The starting design was an 83-residue helical minibinder that sat with its first and fourth helices against a mostly helical face of its target, an anti-anti-sigma factor from Longispora. Every structure and effect described here was computed, and none was confirmed by experiment.

Target sequence: MLRLVDGGERVTLVGRLDGQTVAGIREQLHAALAEGHGPLVVELSAVDIIDAAGLGMLVAAQQKAVRAGRRIVLRGTPARFARLLRATRLDRVLPDERALLAA

Starting binder: EEDYADKLFLYFLFGRIDDKKFHDKKKKEFKKLKKKYPDPNSPKARKDLRKFVEDAQKEQGKEPSEGAKDYYVEVLKVFLKNN

Structure prediction before any mutation:
């Protein structure tokens, strides 16, 4: 199970975010972006595999969100992935939900 | 000189951090791409970044996935713009 959508304001991902799953997840994110308003929270706490295709899909989805006047933020990012985003400055592109709330 | 961010990014991108020979080679190639494309958004940059991914996957004995390669290129572009 790769997704739970909550009124277009939250998408919960489970299991893999990788080359095998990105096409389906992208469609779910695009649907959520079209349905809701404001920030789209992507919940990652139940994700156990994230690869570069998954990250690339999230980056592309963020570009689409911004064009639609919305923004993707991450919730429950696995610690190893969160460290990667900070060390590579990609947390500027895919901010944590807490960074949005603190602003 | 080697940047921690570049090293960590390439380990994430291609995995298998115990393959020192592979990663030393990819670090050199990546450094050349960074110098060649200060703006990674050109069609020429996209073509070379795509080949960089294809070569790395083939060298690891992986079959390239056409759809996934586009996403690998997107993350490479964004990394270059921010680093």
């Amino acid at each position: 199970m790769l997704r739970l959508v909550d009124g277009g304001e939250r998408v919960t991902l489970v299991g893999r975010l990788d080359g095998q799953t990105v096409a389906g997840i992208r469609e779910q994110l695009h649907a959520a972006l079209a349905e809701g308003h404001g920030p789209l929270v992507v919940e990652l706490s139940a994700v156990d595999i994230i690869d570069a295709a998954g990250l690339g899909m999230l980056v592309a989805a963020q570009q689409k969100a911004v064009r639609a006047g919305r923004r993707i933020v991450l919730r429950g990012t696995p610690a190893r992935f969160a460290r990667l985003l900070r060390a590579t400055r990609l947390d500027r592109v895919l901010p944590d939900e807490r960074a949005l709330l603190a602003a | 000189e080697e940047d921690y961010a570049d090293k960590l990014f390439l380990y994430f991108l291609f995995g298998r951090i115990d393959d020192k020979k592979f990663h030393d080679k990819k670090k050199k190639e990546f450094k050349k791409l960074k110098k060649k494309y200060p703006d990674p958004n050109s069609p020429k940059a996209r073509k070379d970044l795509r080949k960089f991914v294809e070569d790395a996957q083939k060298e690891q004995g992986k079959e390239p996935s056409e759809g996934a390669k586009d996403y690998y290129v997107e993350v490479l572009k964004v990394f270059l713009k921010n680093n």

From helix 1, binder Phe12 lay against target Asp51, Ala52, Leu55, Phe81 and Leu84, while binder Leu8 and Phe9 met target Leu84 and Thr88 respectively. On helix 4, binder Tyr71, Tyr72, Val75 and Val78 covered a largely nonpolar strip running from target Val22 and Met57 to Leu90 and Val93. Binder Phe79 and Asn83 also reached target Thr88.

When alanine 68 to serine and tyrosine 71 to asparagine went into the binder, predicted affinity fell. Position 68 made no lasting contact either way. Tyr71 had covered target Val22, Gly56 and Met57, whereas the shorter asparagine met only Ala53, so lost nonpolar burial was the likely cost.

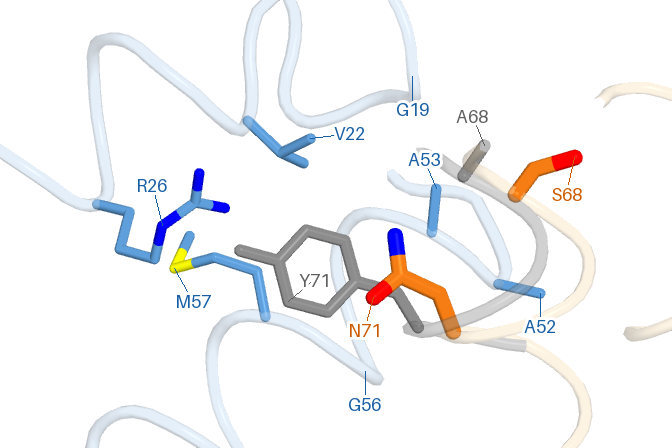
Tyrosine 71 to asparagine and alanine 68 to serine near target Val22, Ala53 and Met57, with old side chains gray, new ones orange and target residues blue. Only one of the repeated predictions is pictured each time, with dashes for its possible hydrogen bonds; the text goes by what most predictions agree on, which may be fewer bonds.

The mutant with tyrosine 4 to histidine and phenylalanine 12 to valine was predicted to bind more weakly. Position 4 stayed off the interface. Val12 kept only target Leu84 of the ring's former partners, suggesting that a small branched side chain could not span this patch.

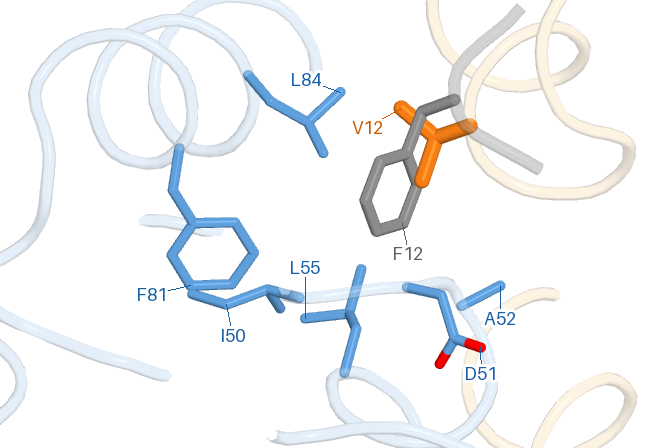
Phenylalanine 12 to valine near target Ala52, Leu55, Phe81 and Leu84.

With leucine 13 to alanine and asparagine 83 to aspartate applied, modelled binding went down sharply, and the binder could no longer be placed reliably. Leu13 had only grazed target Ala52, but Asn83 had hydrogen-bonded to the backbone of target Thr88. Aspartate lacks the amide donor, which may have mattered, as may the lost bulk in helix 1.

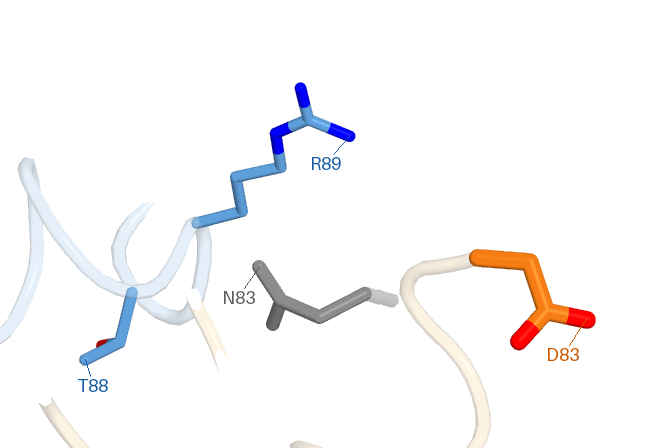
Asparagine 83 to aspartate, laid onto the earlier pose, beside target Thr88 and Arg89.

When tyrosine 71 to aspartate and valine 75 to leucine went in, predicted affinity held. Asp71 formed a salt bridge with target Arg26 but gave up Val22. Leu75 reached target Ala52 and Gly56 as well as Leu55, while binder Val78 lost target Leu90. Gains and losses apparently cancelled, and the starting sequence remained the working design.

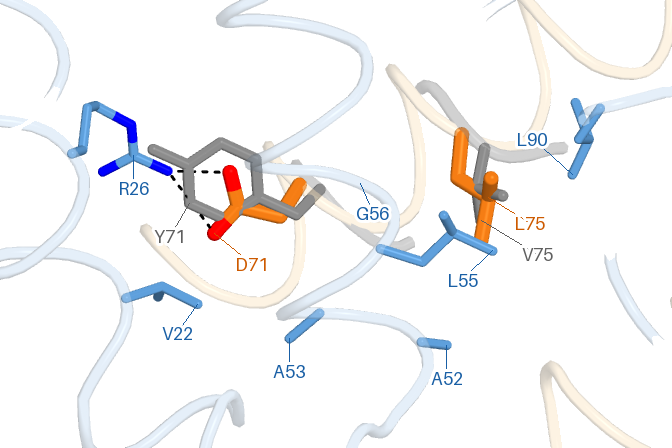
Tyrosine 71 to aspartate and valine 75 to leucine near target Arg26, Ala52 and Leu55.

Leucine 13 to isoleucine with asparagine 82 to serine came out as strongly affinity-lowering in the prediction, with no dependable binding geometry. Both original residues were peripheral, Asn82 merely brushing target Arg89, Arg92 and Val93. The contacts did not explain so large a loss.

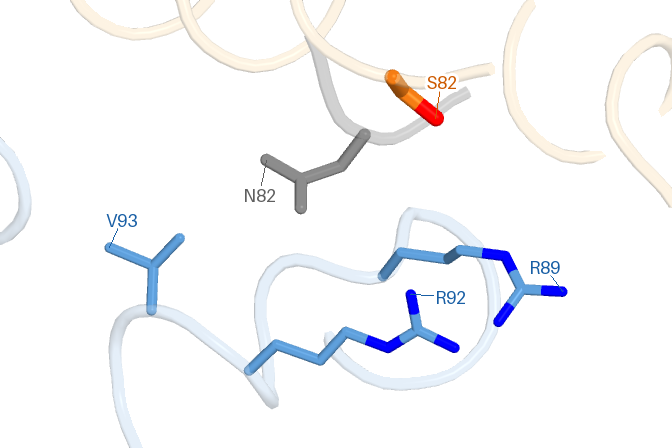
Asparagine 82 to serine beside target Arg89, Arg92 and Val93.

After tyrosine 71 to glycine and asparagine 82 to aspartate, computed binding dropped steeply and the docking became uncertain. Glycine removed the ring that had covered target Val22 and Met57, and may also have loosened helix 4. The new charge at 82 could have contributed too.

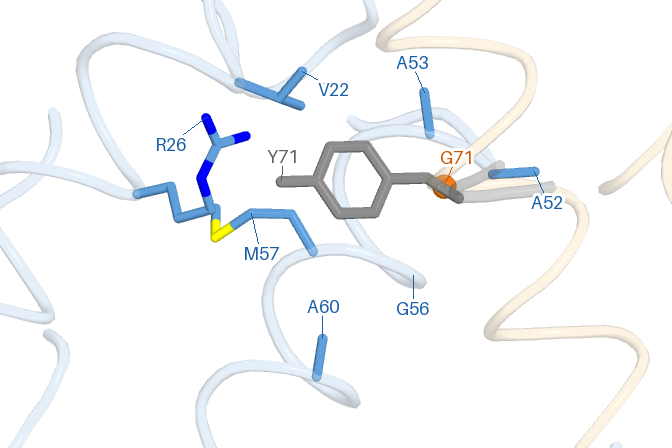
Tyrosine 71 to glycine near target Val22, Gly56 and Met57.

Putting in valine 75 to isoleucine and phenylalanine 79 to alanine made predicted affinity fall a long way. No convincing complex emerged. Alanine removed the ring that had rested on target Thr88, a plausible cause, although the altered shape facing target Leu55 could not be cleared of blame.

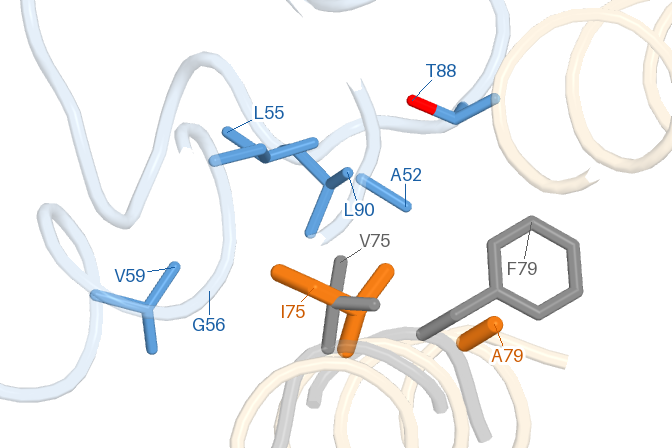
Valine 75 to isoleucine and phenylalanine 79 to alanine near target Leu55, Thr88 and Leu90.

The mutant carrying phenylalanine 9 to tyrosine and phenylalanine 79 to tryptophan was modelled as a much weaker binder, with no settled orientation. Both phenylalanines had leaned on target Thr88, so enlarging them together may have overcrowded that spot or buried polar groups without partners.

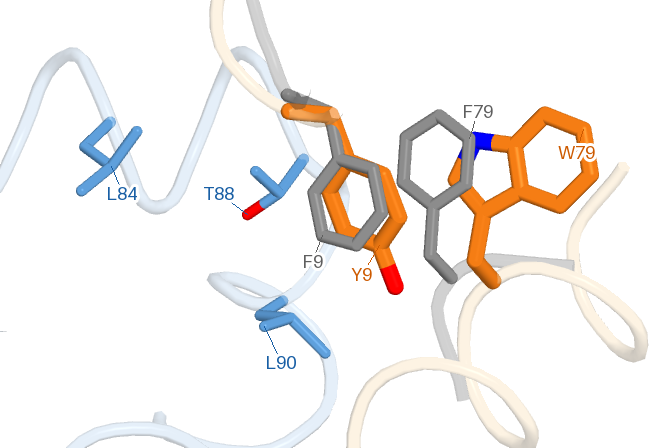
Phenylalanine 9 to tyrosine and phenylalanine 79 to tryptophan around target Leu84, Thr88 and Leu90.

With tyrosine 71 to aspartate and valine 73 to threonine applied, expected binding went down. Asp71 again paired with target Arg26, but of the tyrosine's partners it kept only Gly56. Position 73 had no consistent target contact. Either Leu75 had offset the aspartate earlier, or threonine carried a cost of its own.

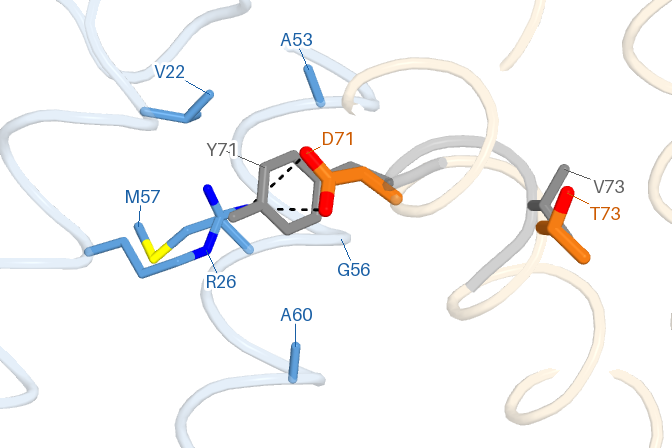
Tyrosine 71 to aspartate and valine 73 to threonine, with target Arg26, Gly56 and Met57.

When alanine 68 to threonine and tyrosine 71 to glutamate were introduced, predicted affinity declined. Both new residues touched target Ala53, and Glu71 bridged to target Arg26 while retaining Gly56 and Met57. The contact with target Val22 was lost again, so perhaps an ion pair could not repay the loss of the ring.

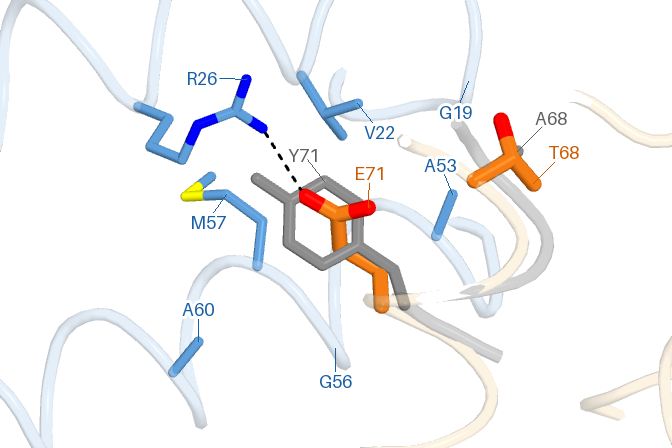
Tyrosine 71 to glutamate and alanine 68 to threonine near target Val22, Arg26 and Ala53.

Valine 75 to phenylalanine with valine 78 to phenylalanine was computed to lower affinity greatly. Yet Phe75 added target Ala52 and Leu90, Phe78 kept the valine's partners, and binder Tyr71 and Asn83 gained hydrogen bonds to target Arg26 and Arg89. These contacts did not account for the result; strain from fitting two large rings was one possibility.

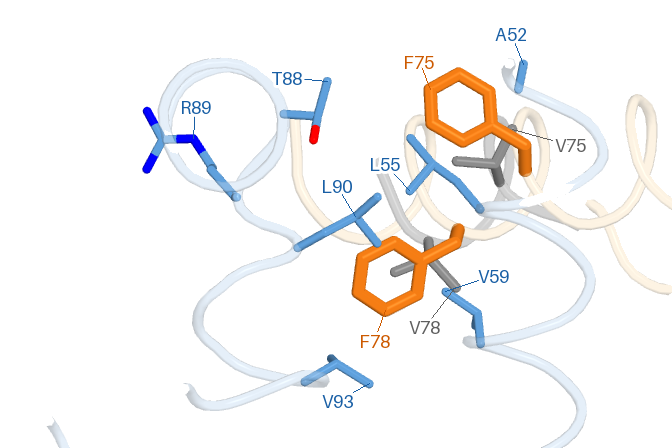
Valines 75 and 78 to phenylalanine near target Leu55, Val59, Leu90 and Val93.

Once tyrosine 4 to isoleucine and tyrosine 71 to phenylalanine were applied, modelled binding went far down and the placement became unreliable. Phe71 kept the ring, and Tyr4 had lain outside the interface. The missing hydroxyl at 71 or a disturbance within the binder could have been responsible.

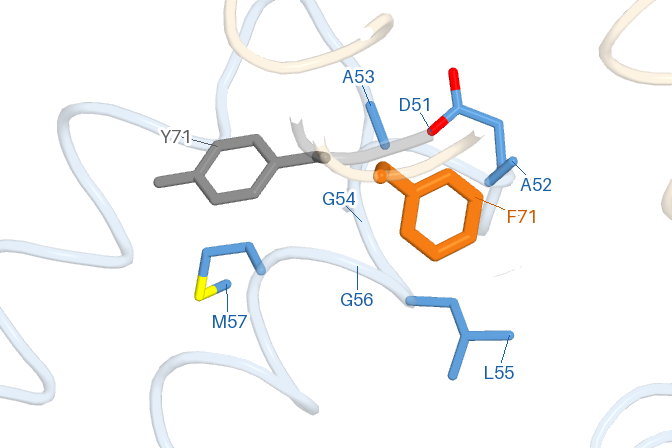
Tyrosine 71 to phenylalanine, laid onto the earlier pose, near target Ala53, Gly56 and Met57.

When alanine 5 to methionine and alanine 68 to phenylalanine went in, predicted affinity fell heavily, leaving no trustworthy complex. Ala5 had just skimmed target Ala87 and Thr88, and a threonine at 68 had been enough to reach target Ala53. Large side chains here may have propped the surfaces apart.

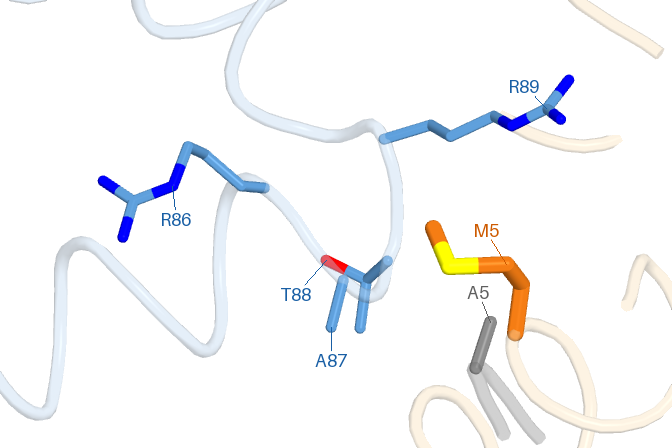
Alanine 5 to methionine beside target Ala87 and Thr88.

The mutant with phenylalanine 9 to leucine and valine 75 to leucine was predicted to bind more tightly, and became the working design. Leu75 added target Ala52 to Leu55, while Leu9 only brushed target Thr88 and Leu90. Binder Leu8 and Val78 lost target Leu84 and Leu90 respectively. Leucine's longer reach and better helix propensity at 75 may have outweighed these losses, but neither edit was tested alone.

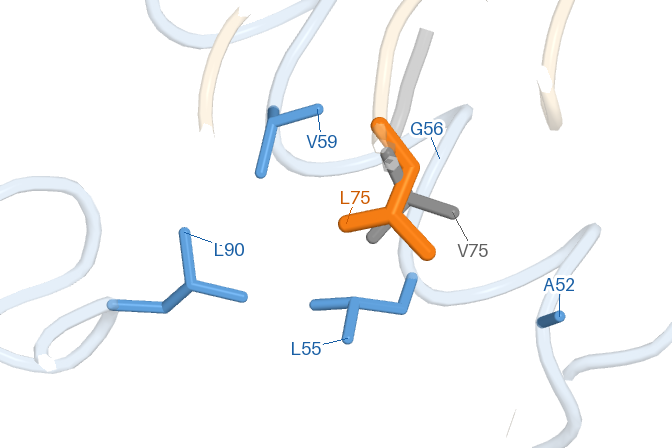
Valine 75 to leucine near target Ala52, Leu55 and Gly56.

With glycine 67 to arginine and glutamate 74 to leucine added to that design, computed binding went up, and both were kept. Glu74 had touched only target Ala60; Leu74 also engaged Val59 and Gln63, plausibly suiting this uncharged surface better than a carboxylate. Arg67 scarcely reached target Ala23, though replacing glycine may have steadied the helix. Binder Leu8 regained target Leu84.

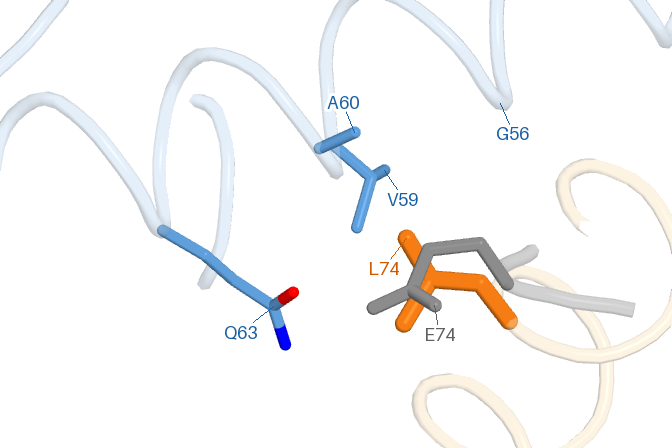
Glutamate 74 to leucine near target Val59, Ala60 and Gln63.

When leucine 9 to isoleucine and lysine 27 to phenylalanine went into the working design, predicted affinity rose, and both were carried forward. Ile9 settled against target Thr88, which binder Leu8 now reached too, so branching nearer the backbone may have fitted better. Position 27, on helix 2, made no sustained target contact, and any effect it had was presumably indirect.

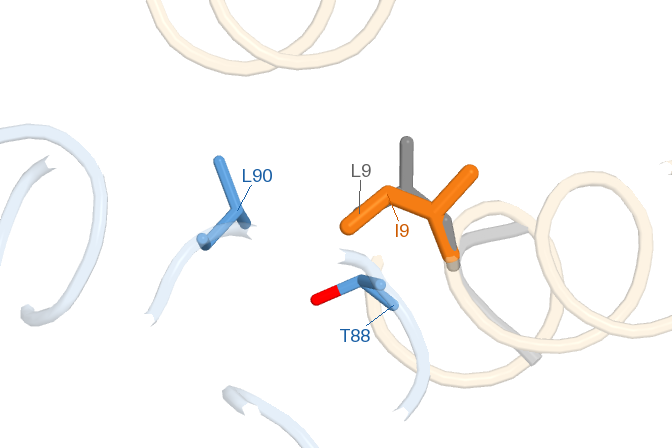
Leucine 9 to isoleucine beside target Thr88 and Leu90.

That mutant was the best overall, with a confidently modelled interface and predicted binding far better than at the start. It differed by Ile9, Phe27, Arg67, Leu74 and Leu75.

Final binder: EEDYADKLILYFLFGRIDDKKFHDKKFKEFKKLKKKYPDPNSPKARKDLRKFVEDAQKEQGKEPSERAKDYYVLLLKVFLKNN

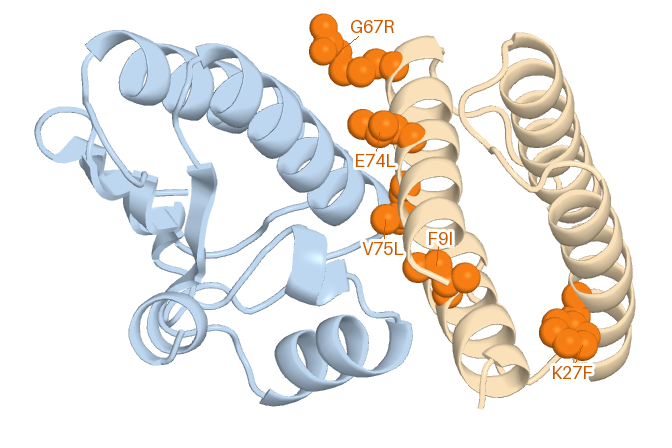
The final complex, with the target pale blue, the binder pale orange and side chains that differ from the start as orange spheres.

Overall, the predictions favored a closely fitted nonpolar face on helices 1 and 4. They favored keeping binder Phe12 over target Leu55 and Leu84, Tyr71 over target Val22 and Met57, and Phe79 and the amide of Asn83 at target Thr88. Around these, medium aliphatic side chains fared best: isoleucine at 9, leucines at 74 and 75, and the original valine at 78. Binder Arg67 was less clearly useful, since it ended up near the like charge of target Arg26. Because the edits came in pairs, each assignment remained an inference, but the predictions argued against shrinking the rings at 12, 71 and 79, trading Tyr71 for a salt bridge, disturbing Leu13 or Asn82, and adding much bulk at 5 and 68 or larger rings at 9, 75, 78 and 79.